User: Which surface of the YdhG-like domain-containing protein from Flavobacteriia does this 65-residue minibinder cover?

Target: MGELNVTTSPEFEAKILSYPDFVGEQMKFLRELIIEVAKETPEVTNLEQVLKWGEPSFLNKNGSTLRMDWKEKTPTQYQMYFKCTSRLIETFKLVFGDLFKYEKNRAIIFQLDQEIPVTELKKCIRATLMYHKVKNDLTLEI

Starting binder: MNYAAMTDDELLRRAAELGALMVLNGDGPEYIAQLKEIWRATSDPRVRSKVFELLRDDEEEFFKQ

A model of the two together, with the target as the first chain:
């Protein structure tokens, strides 16, 4: 396995700590899952955690920007975001169907009390972190 | 294309078309340039929201000026 270098801006850390207690563990779980997938993916050697538009964002040169957030106006859900001009959400719908709840061509929606299908979500995360390497494959190598 | 001469409904449809072309063909600099022109041609919140949606991830500096 290649070594993963993770960098984190202070603003990213502050945002993670700012979530209300009732969703804080879910946001930490998503962050840890993204890092786990990056560690398991040899081509991903750097992962940058920054804040973009107030949303925790994960950048690496092989992938599309991956984001996550919880929004006060929809307090019973939290989300992962994907670039809407990519083939990501379209492909997740094709491969996984209604296993996930989607919003437009941009988001996977999670409910606070939902058990996350971790194996399948990790495939979505990997496709995102590898997007520029897999984008020409019909199913993004999922 | 003369975006200053278009109605806001026409601009909205053109922005959506450019978004679809970006999904199909990838993010081309010409598509991005045209979306920026559409943004500059109007103050309509529907059109501006659509352009922002399409460009926000990769064109952050454009919107912060």
């Amino acid at each position: 396995m290649g070594e993963l270098n993770v960098t984190t801006s202070p603003e990213f850390e502050a945002k993670i700590l700012s979530y209300p207690d009732f969703v804080g563990e879910q946001m930490k779980f998503l962050r840890e899952l993204i890092i786990e997938v990056a560690k398991e993916t040899p081509e991903v050697t750097n992962l940058e955690q920054v804040l973009k538009w107030g949303e925790p964002s994960f950048l690496n040169k092989n992938g599309s920007t991956l984001r996550m957030d919880w929004k006060e106006k929809t307090p019973t859900q939290y989300q992962m975001y994907f670039k809407c001009t990519s083939r990501l959400i379209e492909t997740f719908k094709l491969v996984f169907g209604d296993l996930f709840k989607y919003e437009k061509n941009r988001a996977i929606i999670f409910q606070l009390d939902q058990e996350i299908p971790v194996t399948e979500l990790k495939k979505c995360i990997r496709a995102t972190l590898m997007y520029h390497k897999v984008k020409n494959d019909l199913t993004l190598e999922i | 294309m003369n975006y200053a001469a278009m109605t806001d409904d026409e601009l909205l449809r053109r922005a959506a078309e450019l978004g679809a072309l970006m999904v199909l063909n990838g993010d081309g600099p010409e598509y991005i340039a045209q979306l920026k022109e559409i943004w500059r041609a109007t103050s309509d919140p529907r059109v501006r929201s659509k352009v922002f949606e399409l460009l926000r991830d990769d064109e952050e500096e454009f919107f912060k000026q």

Expert: It covers target loops bearing Trp53, Lys83 and Thr85, and strands bearing Lys52, Glu55, Arg67 and Arg106. The patch is mostly positive, and the binder meets it with acidic and hydrophobic side chains. All structures and binding effects here come from computation, not measurement.

User: Each round alters the parent, the best binder so far. What do p.Met22Lys and p.Glu53Asp do in round 1?

Expert: Predicted affinity falls. In the parent, binder Met22 rests against target Thr85, and binder Glu53 grazes target Cys84. Lysine adds charge at a packing contact and aspartate shortens the acid's reach. Either could matter, but the variant has no reliable pose, so its contacts are unknown.

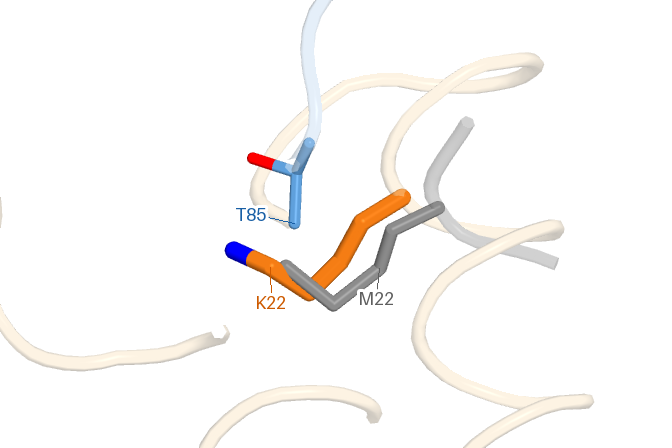
Binder p.Met22Lys beside target Thr85, with the old side chain gray, the new one orange and the target residue blue. In every panel, a dashed line is a polar contact in that particular model; some don't hold up in repeat predictions, and the text doesn't count them.

User: Round 2 makes p.Phe52Tyr, p.Arg56Gly and p.Glu60Pro. What happens?

Expert: The variant greatly underperforms in silico. All three original residues lie against target Trp53, while binder Arg56 and Glu60 form salt bridges with target Glu55 and Lys52, respectively. The new arrangement is uncertain, but glycine and proline remove those charges and may destabilize their helices.

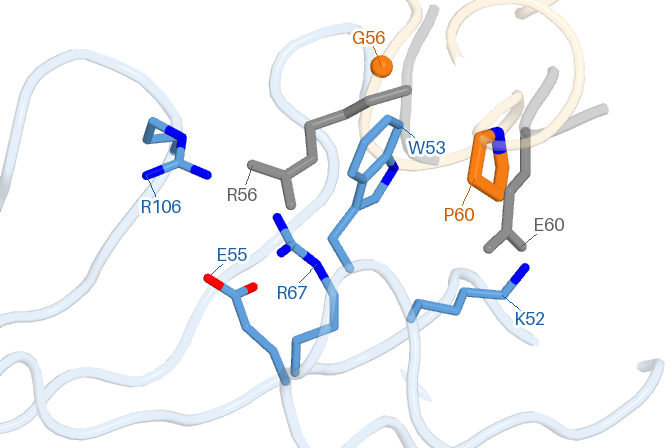
Binder p.Arg56Gly and p.Glu60Pro with target Lys52, Trp53 and Glu55.

User: And p.Arg56Trp with p.Asp58Ile in round 3?

Expert: This is a much poorer predicted binder, with no dependable placement. Binder Arg56 on helix 3 and Asp58 in the following loop normally pair with target Glu55 and Lys83. Hydrophobic replacements cannot form those salt bridges, which may explain the drop.

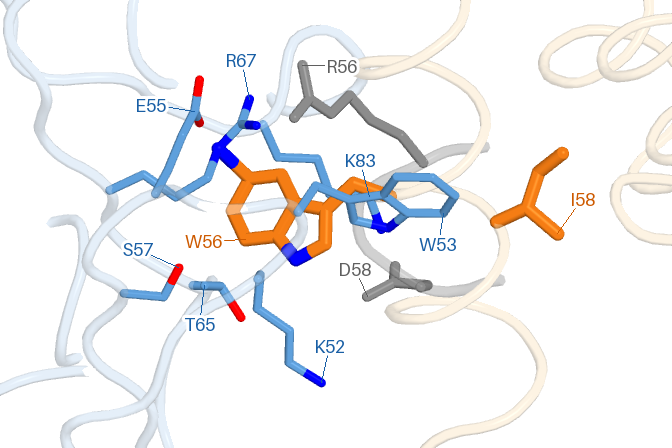
Binder p.Arg56Trp and p.Asp58Ile with target Trp53, Glu55 and Lys83.

User: What about p.Arg56Tyr and p.Asp58Tyr in round 4's place, or does another set come first?

Expert: Round 4 is p.Arg56Gly, p.Glu60Pro and p.Lys64Gln, and predicted affinity falls sharply. Binder Lys64 on helix 4 joins Arg56 and Glu60 around target Trp53 in the parent. No trustworthy pose emerges. The glycine and proline shared with round 2 are plausible causes, though neither is tested alone.

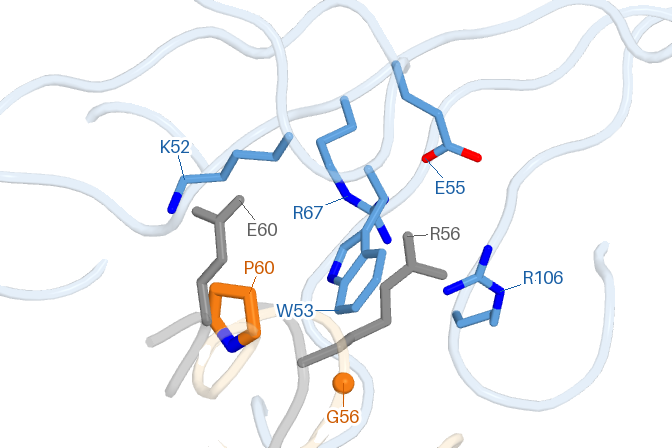
Binder p.Arg56Gly and p.Glu60Pro near target Lys52, Trp53 and Glu55.

User: Then how do p.Arg56Tyr and p.Asp58Tyr fare in round 5?

Expert: The pair is computed to be unfavorable, and its contacts are unresolved. Tyrosine can make hydrogen bonds but probably cannot substitute for the charges facing target Glu55 and Lys83.

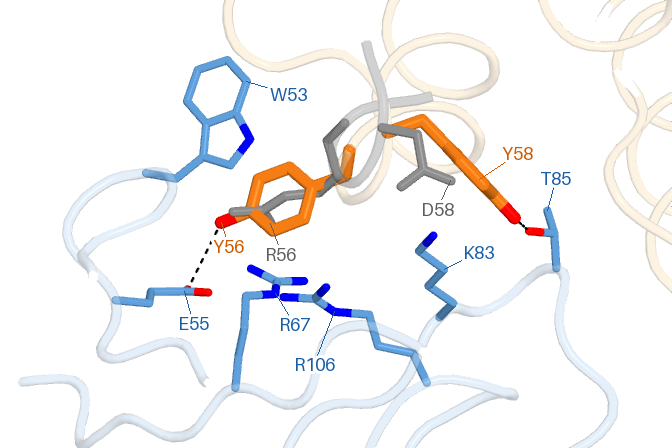
Binder p.Arg56Tyr and p.Asp58Tyr with target Trp53, Glu55 and Lys83.

User: Round 6 combines p.Val23Leu, p.Asp27Ser and p.Arg56Tyr. What follows?

Expert: It underperforms in silico, without a clear pose. In the parent, binder Val23 touches target Thr85, and binder loop residue Asp27 hydrogen-bonds to that threonine and pairs with target Lys83. Leucine adds bulk, while serine and tyrosine each remove a paired charge, so the cost may be shared.

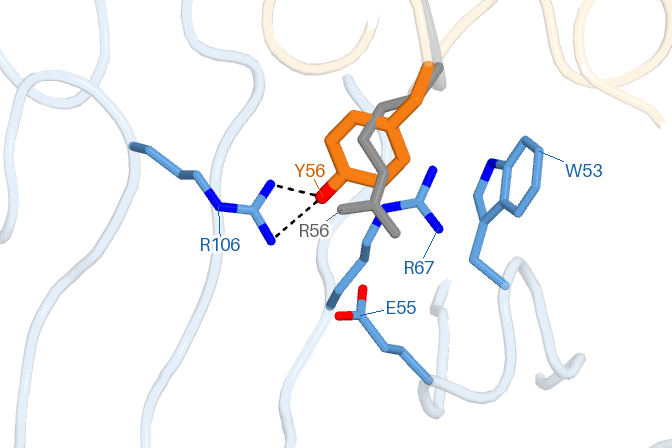
Binder p.Arg56Tyr with target Trp53, Glu55, Arg67 and Arg106.

User: What do p.Arg56Phe and p.Asp57Gln give in round 7?

Expert: A far poorer predicted binder, which cannot be placed reliably. Binder Arg56 sits near the like charges of target Arg67 and Arg106, so a neutral ring might ease repulsion. Any relief appears outweighed, perhaps by losing both its bridge to target Glu55 and binder Asp57's bridge to target Arg67.

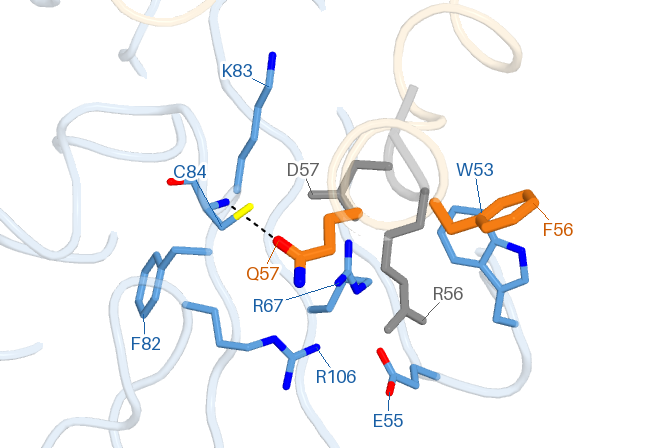
Binder p.Arg56Phe and p.Asp57Gln with target Trp53, Glu55 and Arg67.

User: And round 8, with p.Glu53Gln and p.Asp57Arg?

Expert: Predicted affinity falls steeply. The binder loses an acid beside target Cys84, and the partner of target Arg67 turns positive. Repulsion is a reasonable inference, although the new geometry is uncertain.

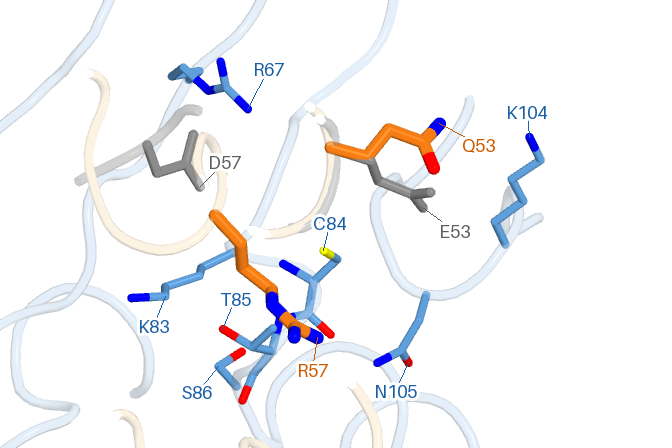
Binder p.Asp57Arg and p.Glu53Gln, overlaid on the parent's pose, with target Arg67, Lys83 and Cys84.

User: Round 9 brings p.Val23Arg, p.Phe52Tyr and p.Arg56Gly. How does it compare?

Expert: It is much less likely to bind, by the model, and has no settled pose. A long, charged side chain replaces the compact valine against target Thr85, while the other replacements alter the neighbors of target Trp53. Both patches may suffer.

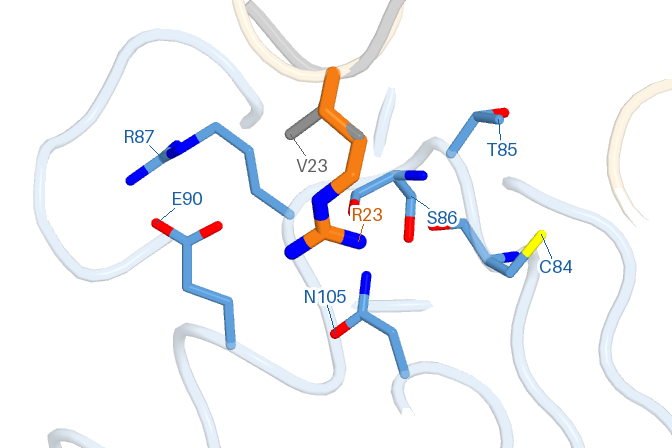
Binder p.Val23Arg, overlaid on the parent's pose, with target Thr85, Ser86 and Arg87.

User: What about p.Glu53Met and p.Asp57Gln in round 10?

Expert: They are computed to be unfavorable. Methionine could in principle suit target Cys84, but glutamine cannot keep the salt bridge to target Arg67. With the new contacts unknown, the likeliest reading is that this basic surface prefers acids.

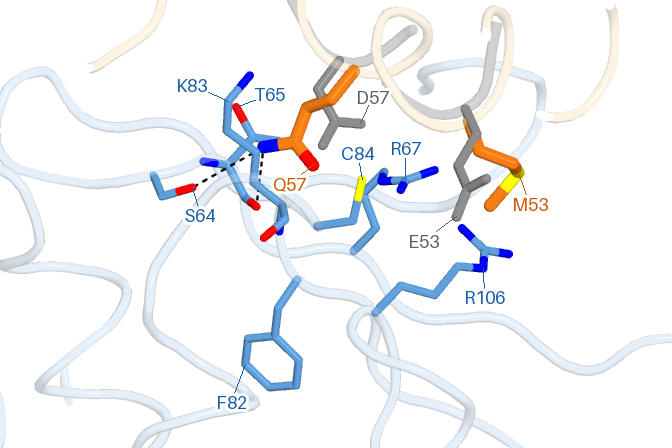
Binder p.Asp57Gln and p.Glu53Met with target Arg67, Cys84 and Arg106.

User: And p.Phe52Gln, p.Asp57Gly and p.Glu60Gln in round 11?

Expert: The variant underperforms heavily in silico and lacks a credible placement. It gives up an aromatic ring against target Trp53 and the acids paired with target Arg67 and Lys52. Any of these losses could contribute.

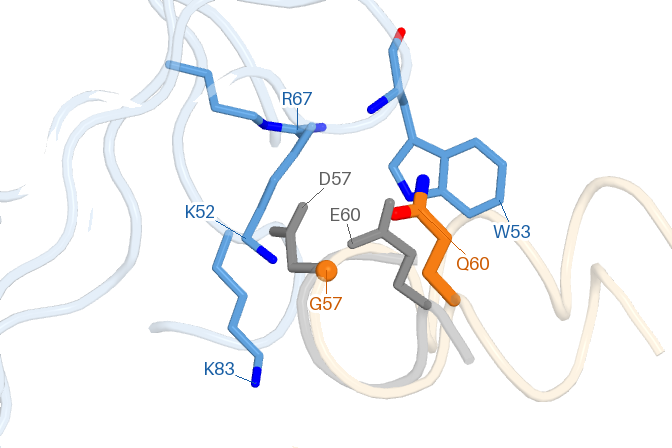
Binder p.Asp57Gly and p.Glu60Gln, overlaid on the parent's pose, with target Lys52, Trp53 and Arg67.

User: Round 12 makes p.Leu12Glu and p.Gly19Ala. What happens?

Expert: Predicted affinity rises, and this becomes the parent. On binder helix 1, position 12 has no lasting target contact and position 19 only brushes target Thr85, both before and after. The gains appear elsewhere: binder Glu53 now forms salt bridges with target Arg67 and Arg106, and binder Asp57 makes a backbone hydrogen bond to target Lys52. Alanine may steady the helix, but the local contacts do not explain the gain, and neither replacement is isolated.

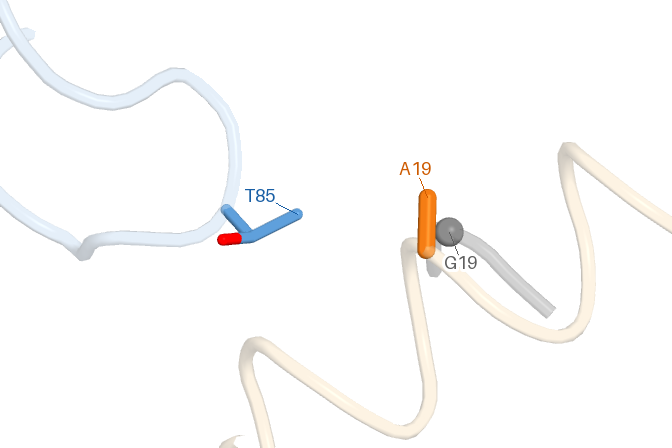
Binder p.Gly19Ala beside target Thr85.

User: How do p.Ala19Gly, p.Gln34Glu and p.Phe52Tyr fare in round 13?

Expert: They make a much poorer predicted binder, with unresolved contacts. Glycine returns beside target Thr85, a hydroxyl joins the ring that meets target Trp53, and a charge appears on binder helix 2, where Gln34 has no persistent target contact. Every variant with binder Tyr52 so far drops steeply, but always alongside other replacements.

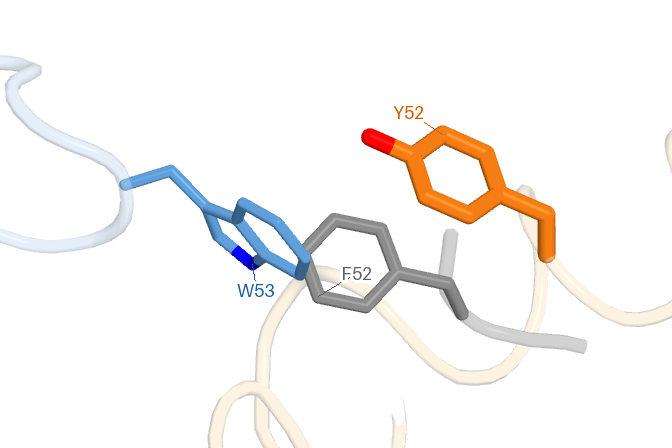
Binder p.Phe52Tyr beside target Trp53.

User: And p.Glu53Ala, p.Arg56Met and p.Lys64Leu in round 14?

Expert: The set is computed to be strongly unfavorable, and no firm pose results. Methionine and leucine might still cover target Trp53, as the old side chains do. However, binder Glu53's bridges to target Arg67 and Arg106 and binder Arg56's to target Glu55 cannot survive, suggesting that hydrophobic contact alone is insufficient.

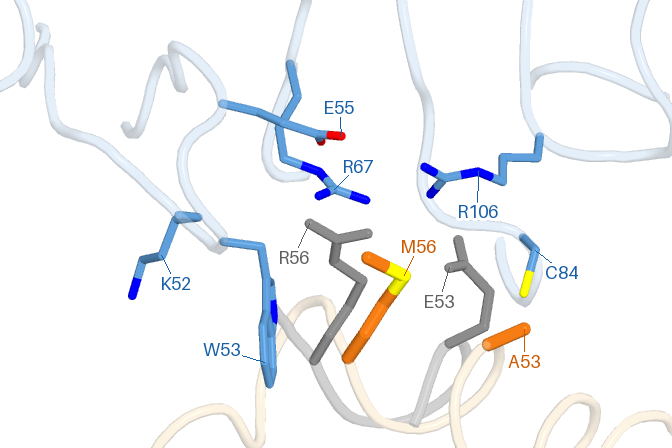
Binder p.Arg56Met and p.Glu53Ala with target Trp53, Glu55, Arg67 and Arg106.

User: Round 15 combines p.Asp44Asn, p.Ser49Asp and p.Leu54Met. What follows?

Expert: It greatly outperforms the parent in silico, and all three replacements carry forward. On binder helix 3, Leu54 only skims target Cys84 and Thr85, whereas Met54 settles against both, perhaps because it is longer and more flexible. Binder Val23 gains a backbone-to-backbone hydrogen bond with target Thr85 and contact with target Ser86 and Arg87, while binder Lys64 leaves target Trp53. Binder positions 44 and 49 have no stable target contact in either design, but could act indirectly, so methionine cannot take sole credit.

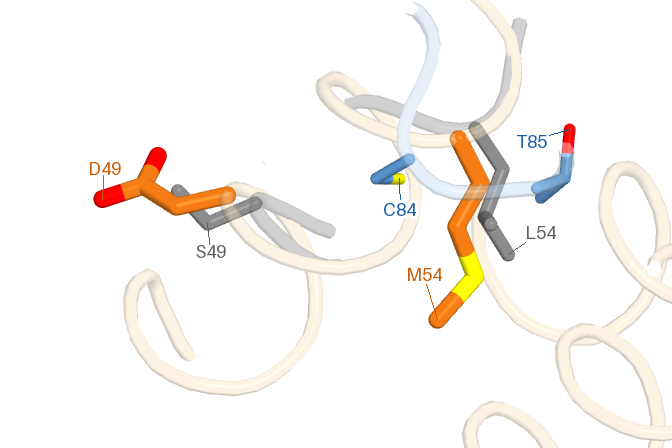
Binder p.Leu54Met and p.Ser49Asp with target Cys84 and Thr85.

User: What do p.Ala19Ile and p.Glu60Pro do in round 16?

Expert: Predicted affinity falls a long way, leaving the pose in doubt. Isoleucine may crowd the spot where alanine just reaches target Thr85. Proline removes the acid that meets target Lys52 and Trp53, and may distort binder helix 4.

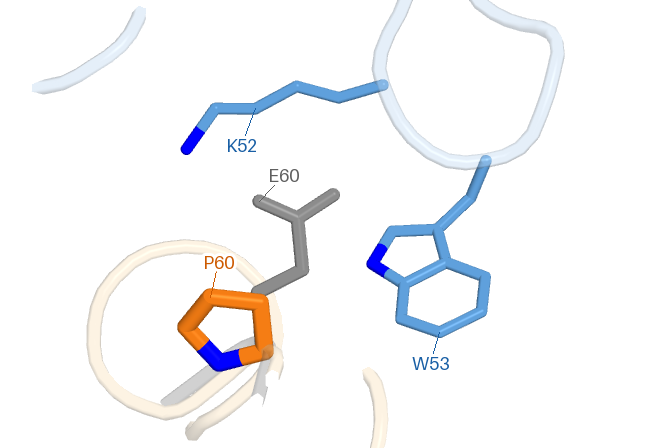
Binder p.Glu60Pro, overlaid on the parent's pose, with target Lys52 and Trp53.

User: And p.Asp27Leu, p.Asp57Gln and p.Phe63Lys in round 17?

Expert: By the model, this variant is far less likely to bind. It loses acids paired with target Lys83 and Arg67, and trades a ring against target Trp53 for a positive charge. That probably suits the basic surface poorly, though no reliable structure confirms it.

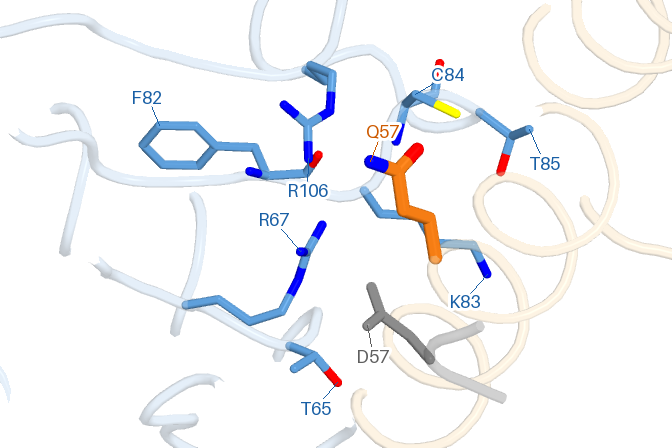
Binder p.Asp57Gln, overlaid on the parent's pose, with target Thr65, Arg67 and Lys83.

User: Round 18 makes p.Phe52Ile and p.Asp57Ser. How does it compare?

Expert: It underperforms by a wide margin in silico. Binder Ile52 still contacts target Trp53. Binder Ser57 lies against target Lys83, giving up aspartate's salt bridge to target Arg67, contact with Thr65 and backbone hydrogen bond to Lys52. Binder Glu60 gains a hydrogen bond to the backbone of target Trp53, but binder Val23 loses its round 15 gains. The missing acid is a plausible cause, consistent with every replacement of binder Asp57, though isoleucine may contribute.

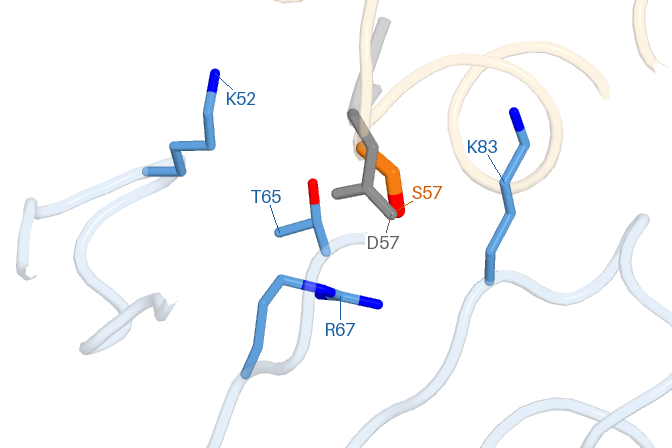
Binder p.Asp57Ser with target Lys52, Thr65, Arg67 and Lys83.

User: Which design is best overall?

Expert: The round 15 design, a far better predicted binder than the start, with a confidently modelled interface. It carries p.Leu12Glu, p.Gly19Ala, p.Asp44Asn, p.Ser49Asp and p.Leu54Met.

Final binder: MNYAAMTDDELERRAAELAALMVLNGDGPEYIAQLKEIWRATSNPRVRDKVFEMLRDDEEEFFKQ

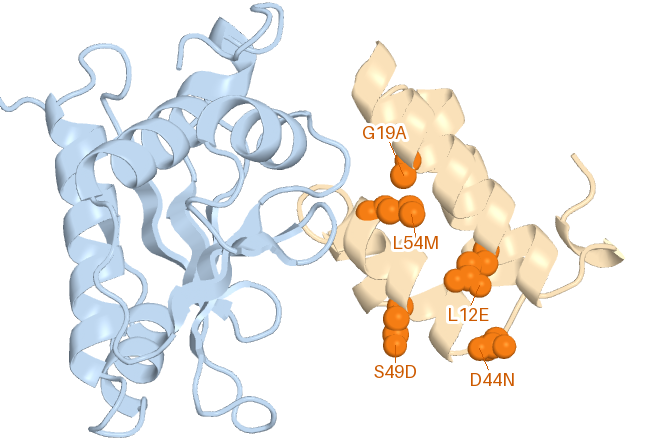
The whole final complex, with the target pale blue, the binder pale orange and side chains that differ from the start as orange spheres.

User: What does this target want from a binder?

Expert: The predictions favor acids facing its positive residues: binder Asp27 and Asp58 for target Lys83, binder Glu53 for target Arg67 and Arg106, binder Asp57 for target Arg67, and binder Glu60 for target Lys52. Around target Trp53, they favor the rings of binder Phe52 and Phe63, plus binder Arg56, which also pairs with target Glu55. Along target Cys84 to Arg87, they favor hydrophobic packing from binder Met22, Val23 and Met54, with the small Ala19 nearby.

They disfavor designs that neutralize or reverse those acids, replace binder Arg56 or Phe52, or put proline at binder position 60. Every round changes several residues together, so each single-position preference remains an inference.